User: What surface does this nanobody cover on its target, an IraD/Gp25-like domain-containing protein?

Target: MSSLAIKLPLVKDSADGFKTISSLRELIKQNLKMLLLTNKGERVMIPEYGVGMNRFLFSNYDESTFAKIENDILEQASIYMPVVDIIELSFLPSEFSPNGIIIKIAYTIPDIGMKDLLEFTI

Starting binder: EVQLVESGGGLVQPGGSLTLSCAASGFPVSSNKMAWYRQAPGKKRELVAYINRAGYIYYMKSVKGRFTISRDNAKNSVYLQMNSLRAEDTAVYYCAAYLRGPGNRYWGQGTLVTVSS

Here is the predicted structure of the unmutated complex.
Amino acid sequence: MSSLAIKLPLVKDSADGFKTISSLRELIKQNLKMLLLTNKGERVMIPEYGVGMNRFLFSNYDESTFAKIENDILEQASIYMPVVDIIELSFLPSEFSPNGIIIKIAYTIPDIGMKDLLEFTI
Amino acid sequence: EVQLVESGGGLVQPGGSLTLSCAASGFPVSSNKMAWYRQAPGKKRELVAYINRAGYIYYMKSVKGRFTISRDNAKNSVYLQMNSLRAEDTAVYYCAAYLRGPGNRYWGQGTLVTVSS
């Protein structure tokens, strides 16, 4: 059952309607993915928001590049997604794209006792 | 009410060691993400070491294996043990806390570390 009205704080609807939100887990995952893919300056009201992962598409994937990505992810998540704690962050070469990198981020959501995994390729 | 006070900086020779301390007040270090940053003259402030509530630890590449971040929940403090110091480690070191709520890091005033022969 993923039909649950989840807001922070939670809101209980009237008898005519029950506002249903997809799993809180999925909302947080989508917000984390958005944080990673947004470039700084794209949000006019919050110009410092975003890791900008797509800007690494043309970089050499070496230890220095991964350390910079890890730094940016940790900083951005700590400021803009304080609800999550990262527990694992890894970068793996993609076998299906010559310059593709698989990013895996495991995290917890301590306030609700959940954990999840965000995985994507750039 | 939120306060971070760094101490332990000083002058040290290359190869030497220092321990930086960050005493926190107004919030528990055990429940928050904590970090050490540094800023050398003419450079941007950079993340040196990081620890989160789950115990995930990050070090910047140039200090990994030489520096150790830790926390003491009973003393509500965070430490940076710095070994095998190099001239490039010369900087003002800042303690930072990422508290719950939108938007901001909290900073200490910093402690100067100078590595020179």
């Amino acid at each position: 059952m993923s039909s649950l009205a989840i807001k922070l704080p939670l809101v209980k609807d009237s008898a005519d309607g029950f506002k249903t939100i997809s799993s809180l887990r999925e909302l947080i995952k989508q917000n984390l993915k958005m944080l990673l893919l947004t470039n700084k300056g794209e949000r006019v009201m919050i110009p410092e928001y975003g890791v900008g992962m797509n800007r690494f598409l043309f970089s050499n994937y070496d230890e220095s590049t991964f350390a910079k990505i890890e730094n940016d992810i940790l900083e951005q998540a700590s400021i803009y997604m304080p609800v999550v704690d990262i527990i694992e962050l890894s970068f793996l070469p993609s076998e299906f794209s010559p310059n593709g990198i698989i990013i895996k981020i495991a995290y917890t959501i301590p306030d609700i006792g959940m954990k999840d995994l965000l995985e994507f390729t750039i | 009410e939120v306060q971070l006070v760094e101490s332990g900086g000083g002058l040290v020779q290359p190869g030497g060691s220092l321990t930086l301390s960050c005493a926190a007040s107004g919030f528990p270090v055990s429940s928050n993400k904590m970090a050490w940053y540094r800023q050398a003259p003419g450079k941007k402030r950079e993340l040196v070491a990081y620890i989160n509530r789950a115990g995930y630890i990050y070090y910047m590449k140039s200090v990994k294996g030489r520096f150790t971040i830790s926390r003491d929940n009973a003393k509500n403090s965070v430490y940076l043990q710095m070994n095998s110091l190099r001239a490039e480690d010369t900087a003002v070191y800042y303690c930072a806390a990422y508290l719950r709520g939108p938007g901001n890091r909290y900073w200490g005033q910093g402690t100067l570390v100078t590595v020179s022969s």

Model: It covers a helix carrying target E70, L74, E75 and S78, the strand from D85 to L89, and nearby loops. Numbering is sequential along each chain. All structures and outcomes here come from computed predictions, not from measurements of binding.

User: Does Y56->F/R100->S sacrifice binding strength?

Model: Yes, predicted strength drops. In CDR2, F56 lacks the hydroxyl that bonds to target E70 and loses much of the tyrosine's packing. In CDR3, S100 gives up a salt bridge to target D111. Either loss could matter.

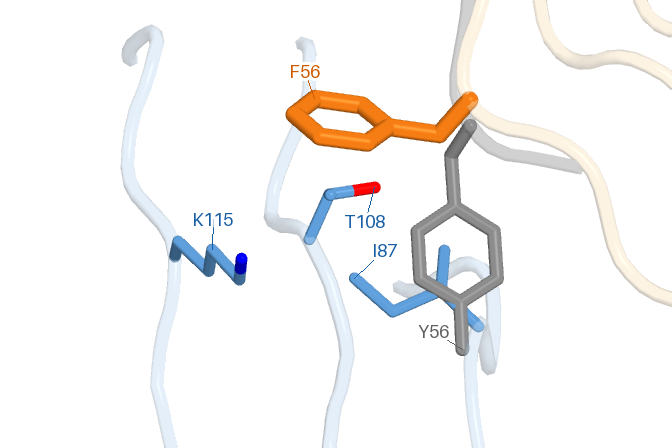
Y56->F near target I87, T108 and K115, with the old side chain gray, the new orange and the target blue. The close-ups each come from a single predicted structure, whose polar contacts are dashed; the text counts only contacts that most of the models share.

User: Tell me plainly whether Y50->E/R53->L helps or harms binding.

Model: It harms predicted binding greatly. Binder Y50 rests against target L74 and hydrogen-bonds to S78, while binder R53 pairs with target D85. The variant cannot be placed reliably; glutamate may suit this acidic surface poorly.

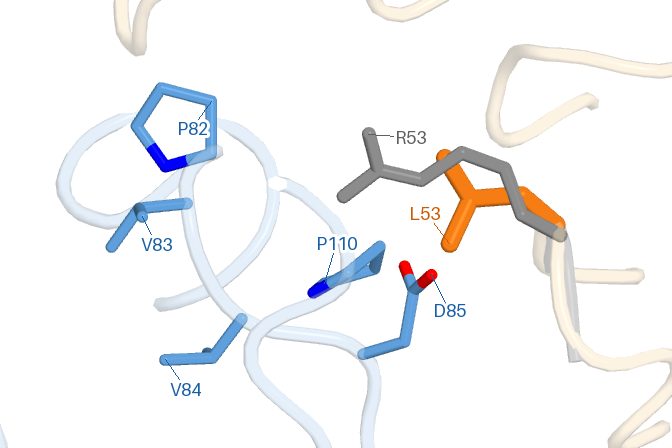
R53->L near target P82 and D85.

User: Should K33->S/R53->Y bind worse than the running best?

Model: Yes, it is predicted to be far worse, with no dependable pose. K33 in CDR1 normally bonds to the backbone of target V84. Serine is probably too short for that, and both substitutions remove positive charge near target D85.

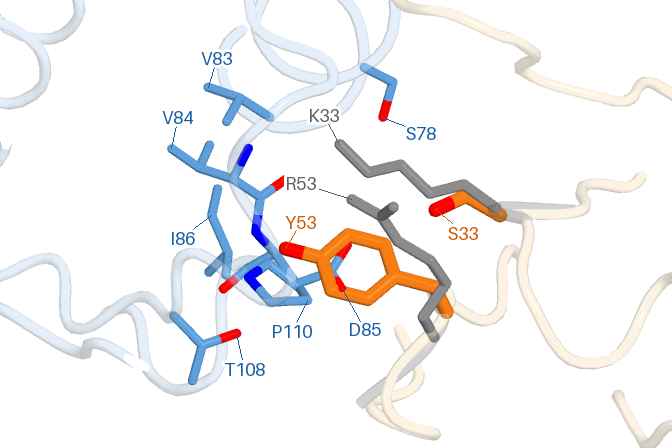
K33->S/R53->Y near target S78, V84 and D85.

User: Suppose Y58->F/R105->K were introduced. What would happen?

Model: Probably little change in predicted binding, so the start remains the running best. Binder F58 still lies against target E70, N71 and L74, and binder K105 keeps the salt bridge to target E75. The ring and the charge apparently suffice.

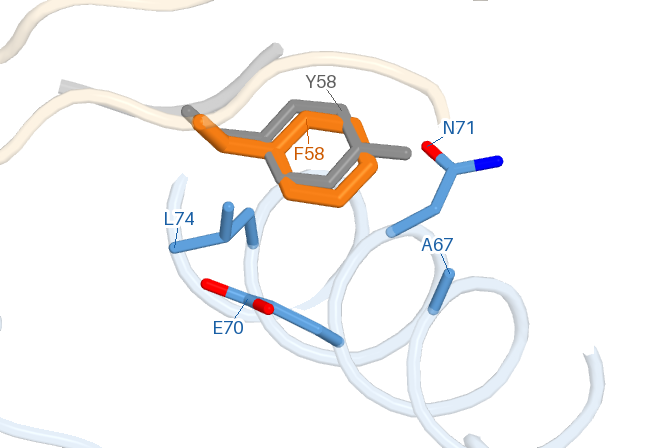
Y58->F near target E70, N71 and L74.

User: Does K33->Y/Y58->I sacrifice strength?

Model: Yes, a great deal of predicted strength, and placement becomes uncertain. A bulky ring may not fit where binder K33 reaches the target backbone, and isoleucine lacks the flat face that binder Y58 lays on the helix.

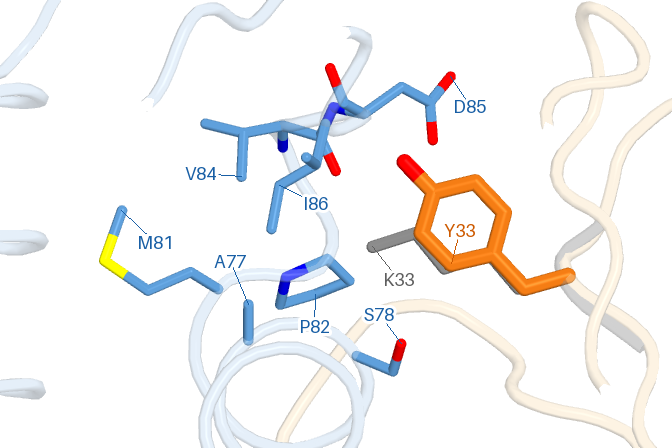
K33->Y near target S78, V84 and D85.

User: Does Y58->I/G103->L help or harm?

Model: It does severe harm in the prediction, leaving no trustworthy pose. Isoleucine at 58 is again suspect, but binder G103 only grazes target I79, and replacing a glycine could distort CDR3.

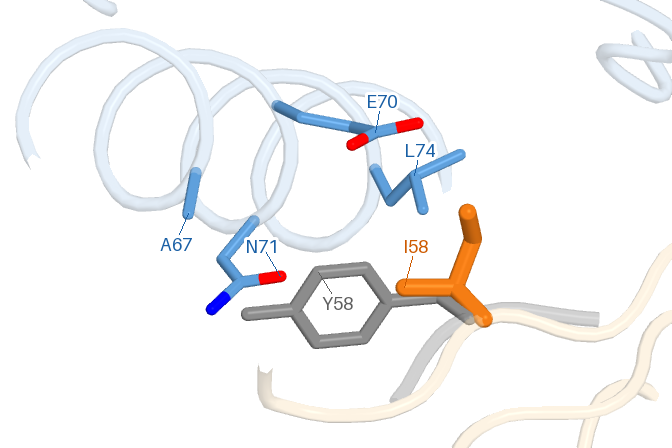
Y58->I near target E70, N71 and L74.

User: Should N52->Y/R53->S rank below the running best?

Model: Yes, far below in predicted binding, without a settled pose. Binder N52 hydrogen-bonds to the backbone of target I86. Tyrosine may crowd that strand, while serine cannot keep the salt bridge to target D85.

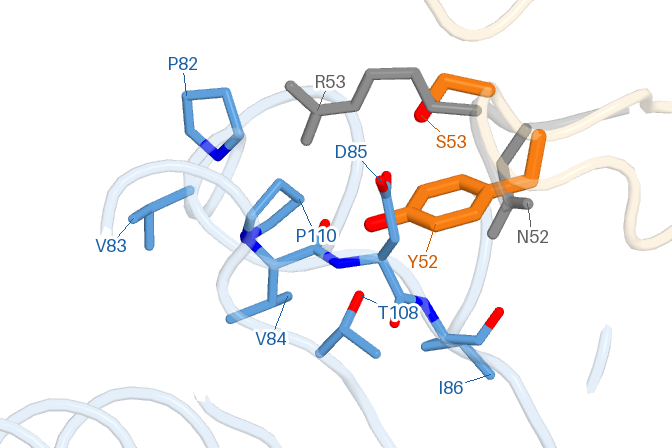
N52->Y/R53->S near target D85 and I86.

User: What would happen with R53->L/P102->D?

Model: Predicted binding improves, and this becomes the running best. Binder L53 still leans on target D85 but loses arginine's salt bridge and its bond to the target P82 backbone. Binder position 102 makes no lasting contact either way, so these contacts do not explain the gain. Leucine's acceptance here does point to Y50->E as the earlier problem.

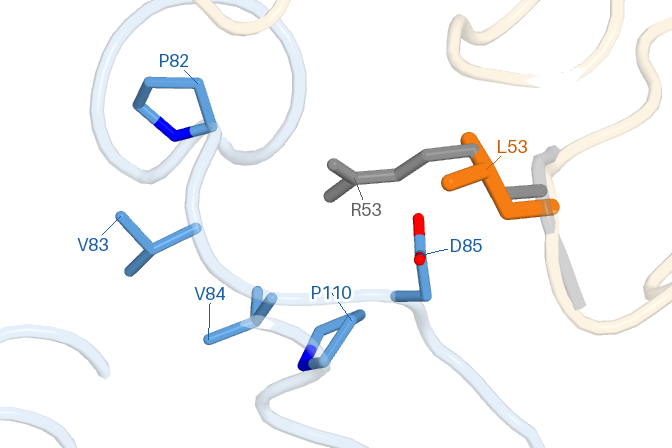
R53->L near target P82, V83 and D85.

User: On that background, does P28->T/A54->Y sacrifice strength?

Model: Yes, predicted strength falls sharply, and no clear pose emerges. Binder P28 has no stable target contact, whereas A54 brushes the target strand at D85 to I87, where tyrosine may lack room.

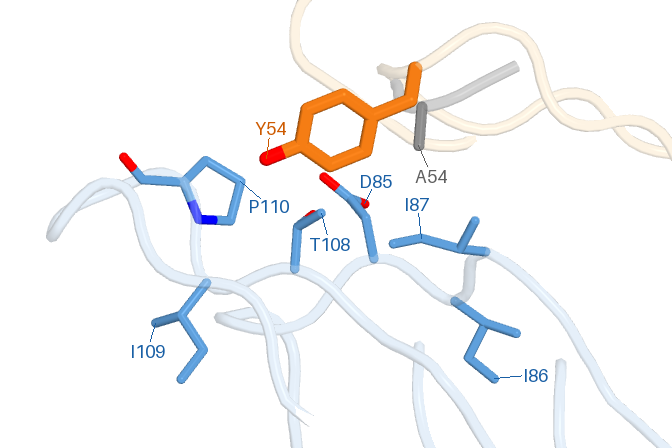
A54->Y near target D85, I86 and I87.

User: Plainly, does Y58->R/G103->S help or harm?

Model: It is predicted to harm binding badly, leaving the placement unresolved. Arginine may cover target L74 less well than a ring does, although the binder's glycine again changes alongside it.

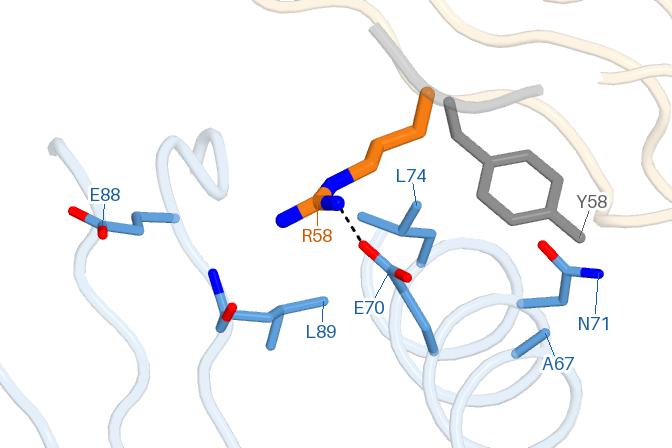
Y58->R near target E70, N71 and L74.

User: Should L53->R/A54->Y bind worse than the running best?

Model: Yes, it is expected to bind far worse, with no reliable arrangement. The starting binder accommodates R53 beside target D85, so the bulk of binder Y54 is the likelier cause.

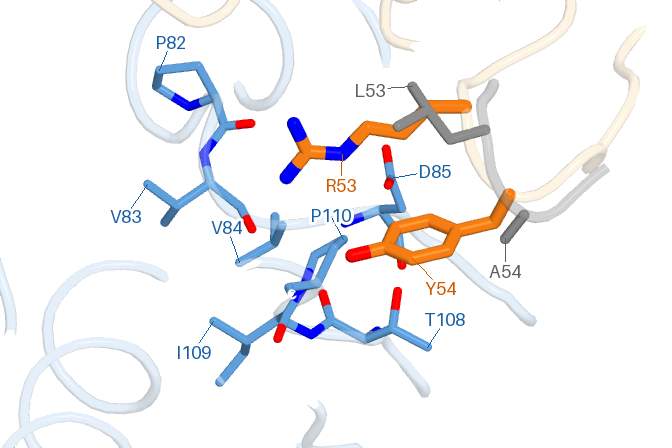
L53->R/A54->Y near target D85, T108 and P110.

User: Suppose the binder carried K33->Y/R100->Y. What then?

Model: Modelled binding weakens greatly, and the pose is doubtful. In the running best, K33 bonds to the backbones of target P82 and V84 and pairs with D85. Binder R100 pairs with target D85 and D111. Neutral tyrosines cannot supply those salt bridges.

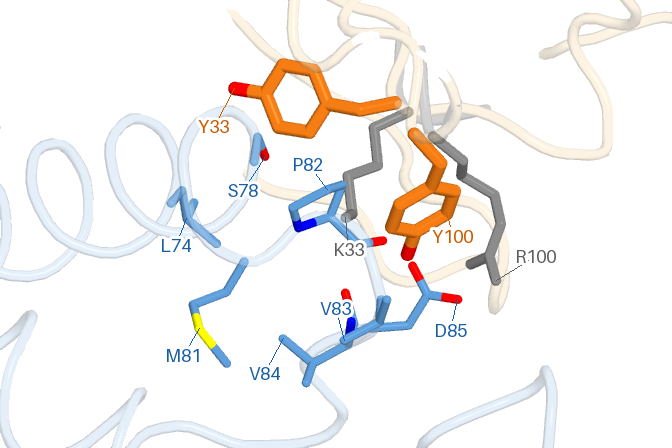
K33->Y/R100->Y near target P82, V84 and D85.

User: Does Y98->S/R105->F cost binding strength?

Model: Yes, the predicted cost is large, with no convincing pose. CDR3 loses both the ring covering target S78 and I79 and the charge facing target E75. Their shares cannot be separated.

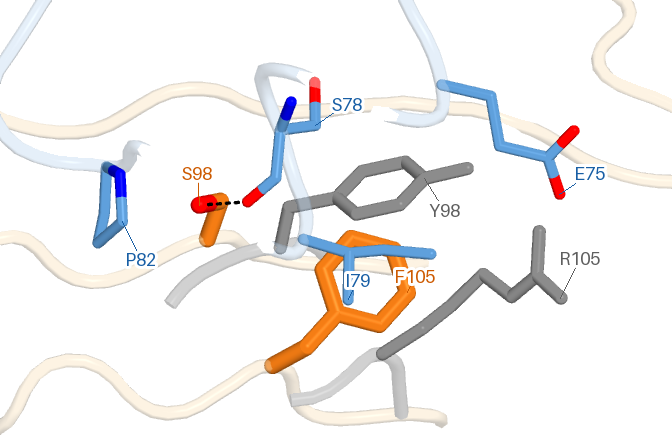
Y98->S/R105->F near target E75, S78 and I79.

User: Tell me whether Y50->F/Y56->F helps or harms.

Model: It harms computed binding severely, and the binder cannot be placed with confidence. Both rings remain, but the hydroxyls that bond to target S78 and E70, respectively, are gone. At least one of those bonds seems important.

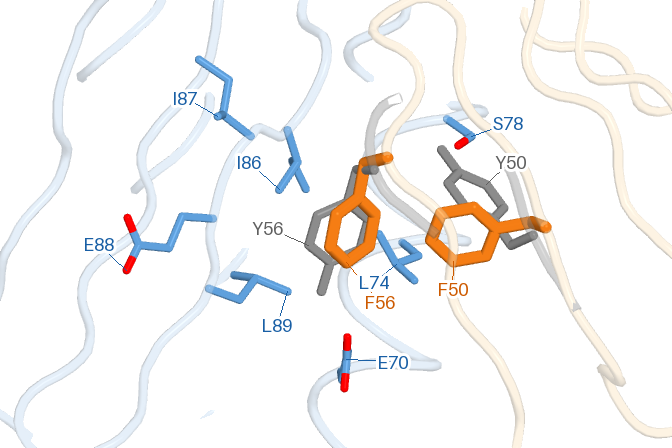
Y50->F/Y56->F near target E70, L74 and S78.

User: Should A54->Y/G101->S bind worse than the running best?

Model: Yes, far worse by prediction. The binder shifts to a different pose, with its Y54 against target P110 and G113. Binder position 101 has no steady contact before or after. Every variant containing Y54 fares badly, suggesting that the original fit needs a small residue there.

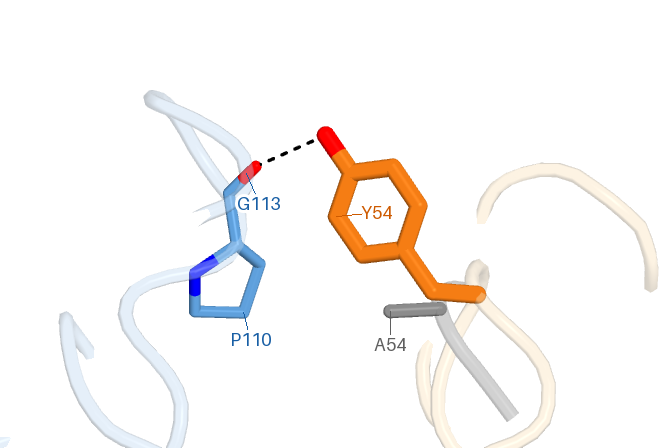
A54->Y near target P110 and G113.

User: Suppose L53->N/R100->H were introduced. What would happen?

Model: Binding is predicted to improve, making this the running best. Binder H100 trades arginine's salt bridges for packing against target V83, P110 and D111, with hydrogen bonds to D111 and the P82 backbone. Binder G101 adds a backbone bond to target P82, while binder N53 only skims target D85. The compact ring may let CDR3 settle closer, though neither substitution is tested alone.

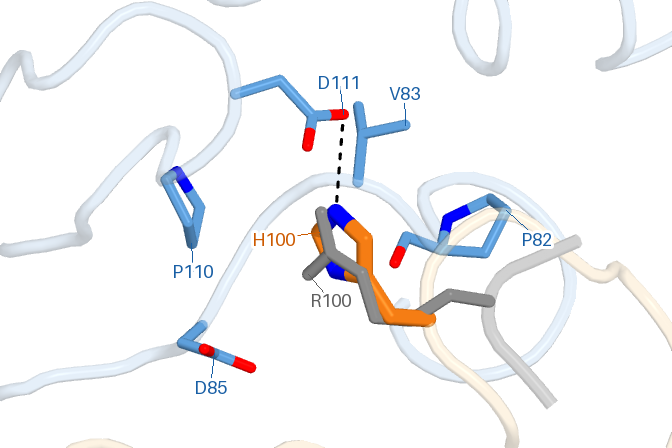
R100->H near target P82, V83, P110 and D111.

User: Which design ranks highest overall?

Model: The one carrying R53->N/R100->H/P102->D relative to the start. Its predicted binding is far better than the start's, and its interface is modelled with confidence.

Final binder: EVQLVESGGGLVQPGGSLTLSCAASGFPVSSNKMAWYRQAPGKKRELVAYINNAGYIYYMKSVKGRFTISRDNAKNSVYLQMNSLRAEDTAVYYCAAYLHGDGNRYWGQGTLVTVSS

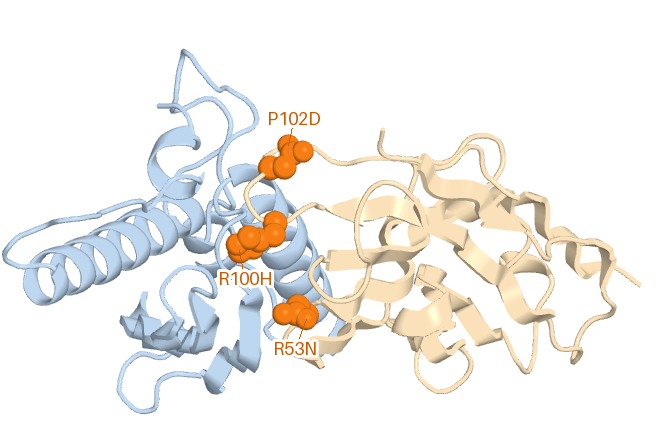
The final complex, with the target pale blue, the binder pale orange and side chains differing from the start as orange spheres.

User: What does this target want from a binder?

Model: Along the target helix, the predictions favor aromatic side chains: tyrosines with their hydroxyls at binder positions 50 and 56, tyrosine or phenylalanine at 58, and tyrosine at 98. Target E75 is met by binder framework Y37 and a positive residue at 105.

Along the strand and loops, they favor hydrogen bonds to the target backbone from binder K33, N52, H100 and G101. Binder position 53 needs no positive charge.

They disfavor bulk at binder positions 33, 52 and 54, an acid at 50, and variants that lose the ring at 58 or the glycine at 103. Because the substitutions come in pairs, each of these preferences remains an inference.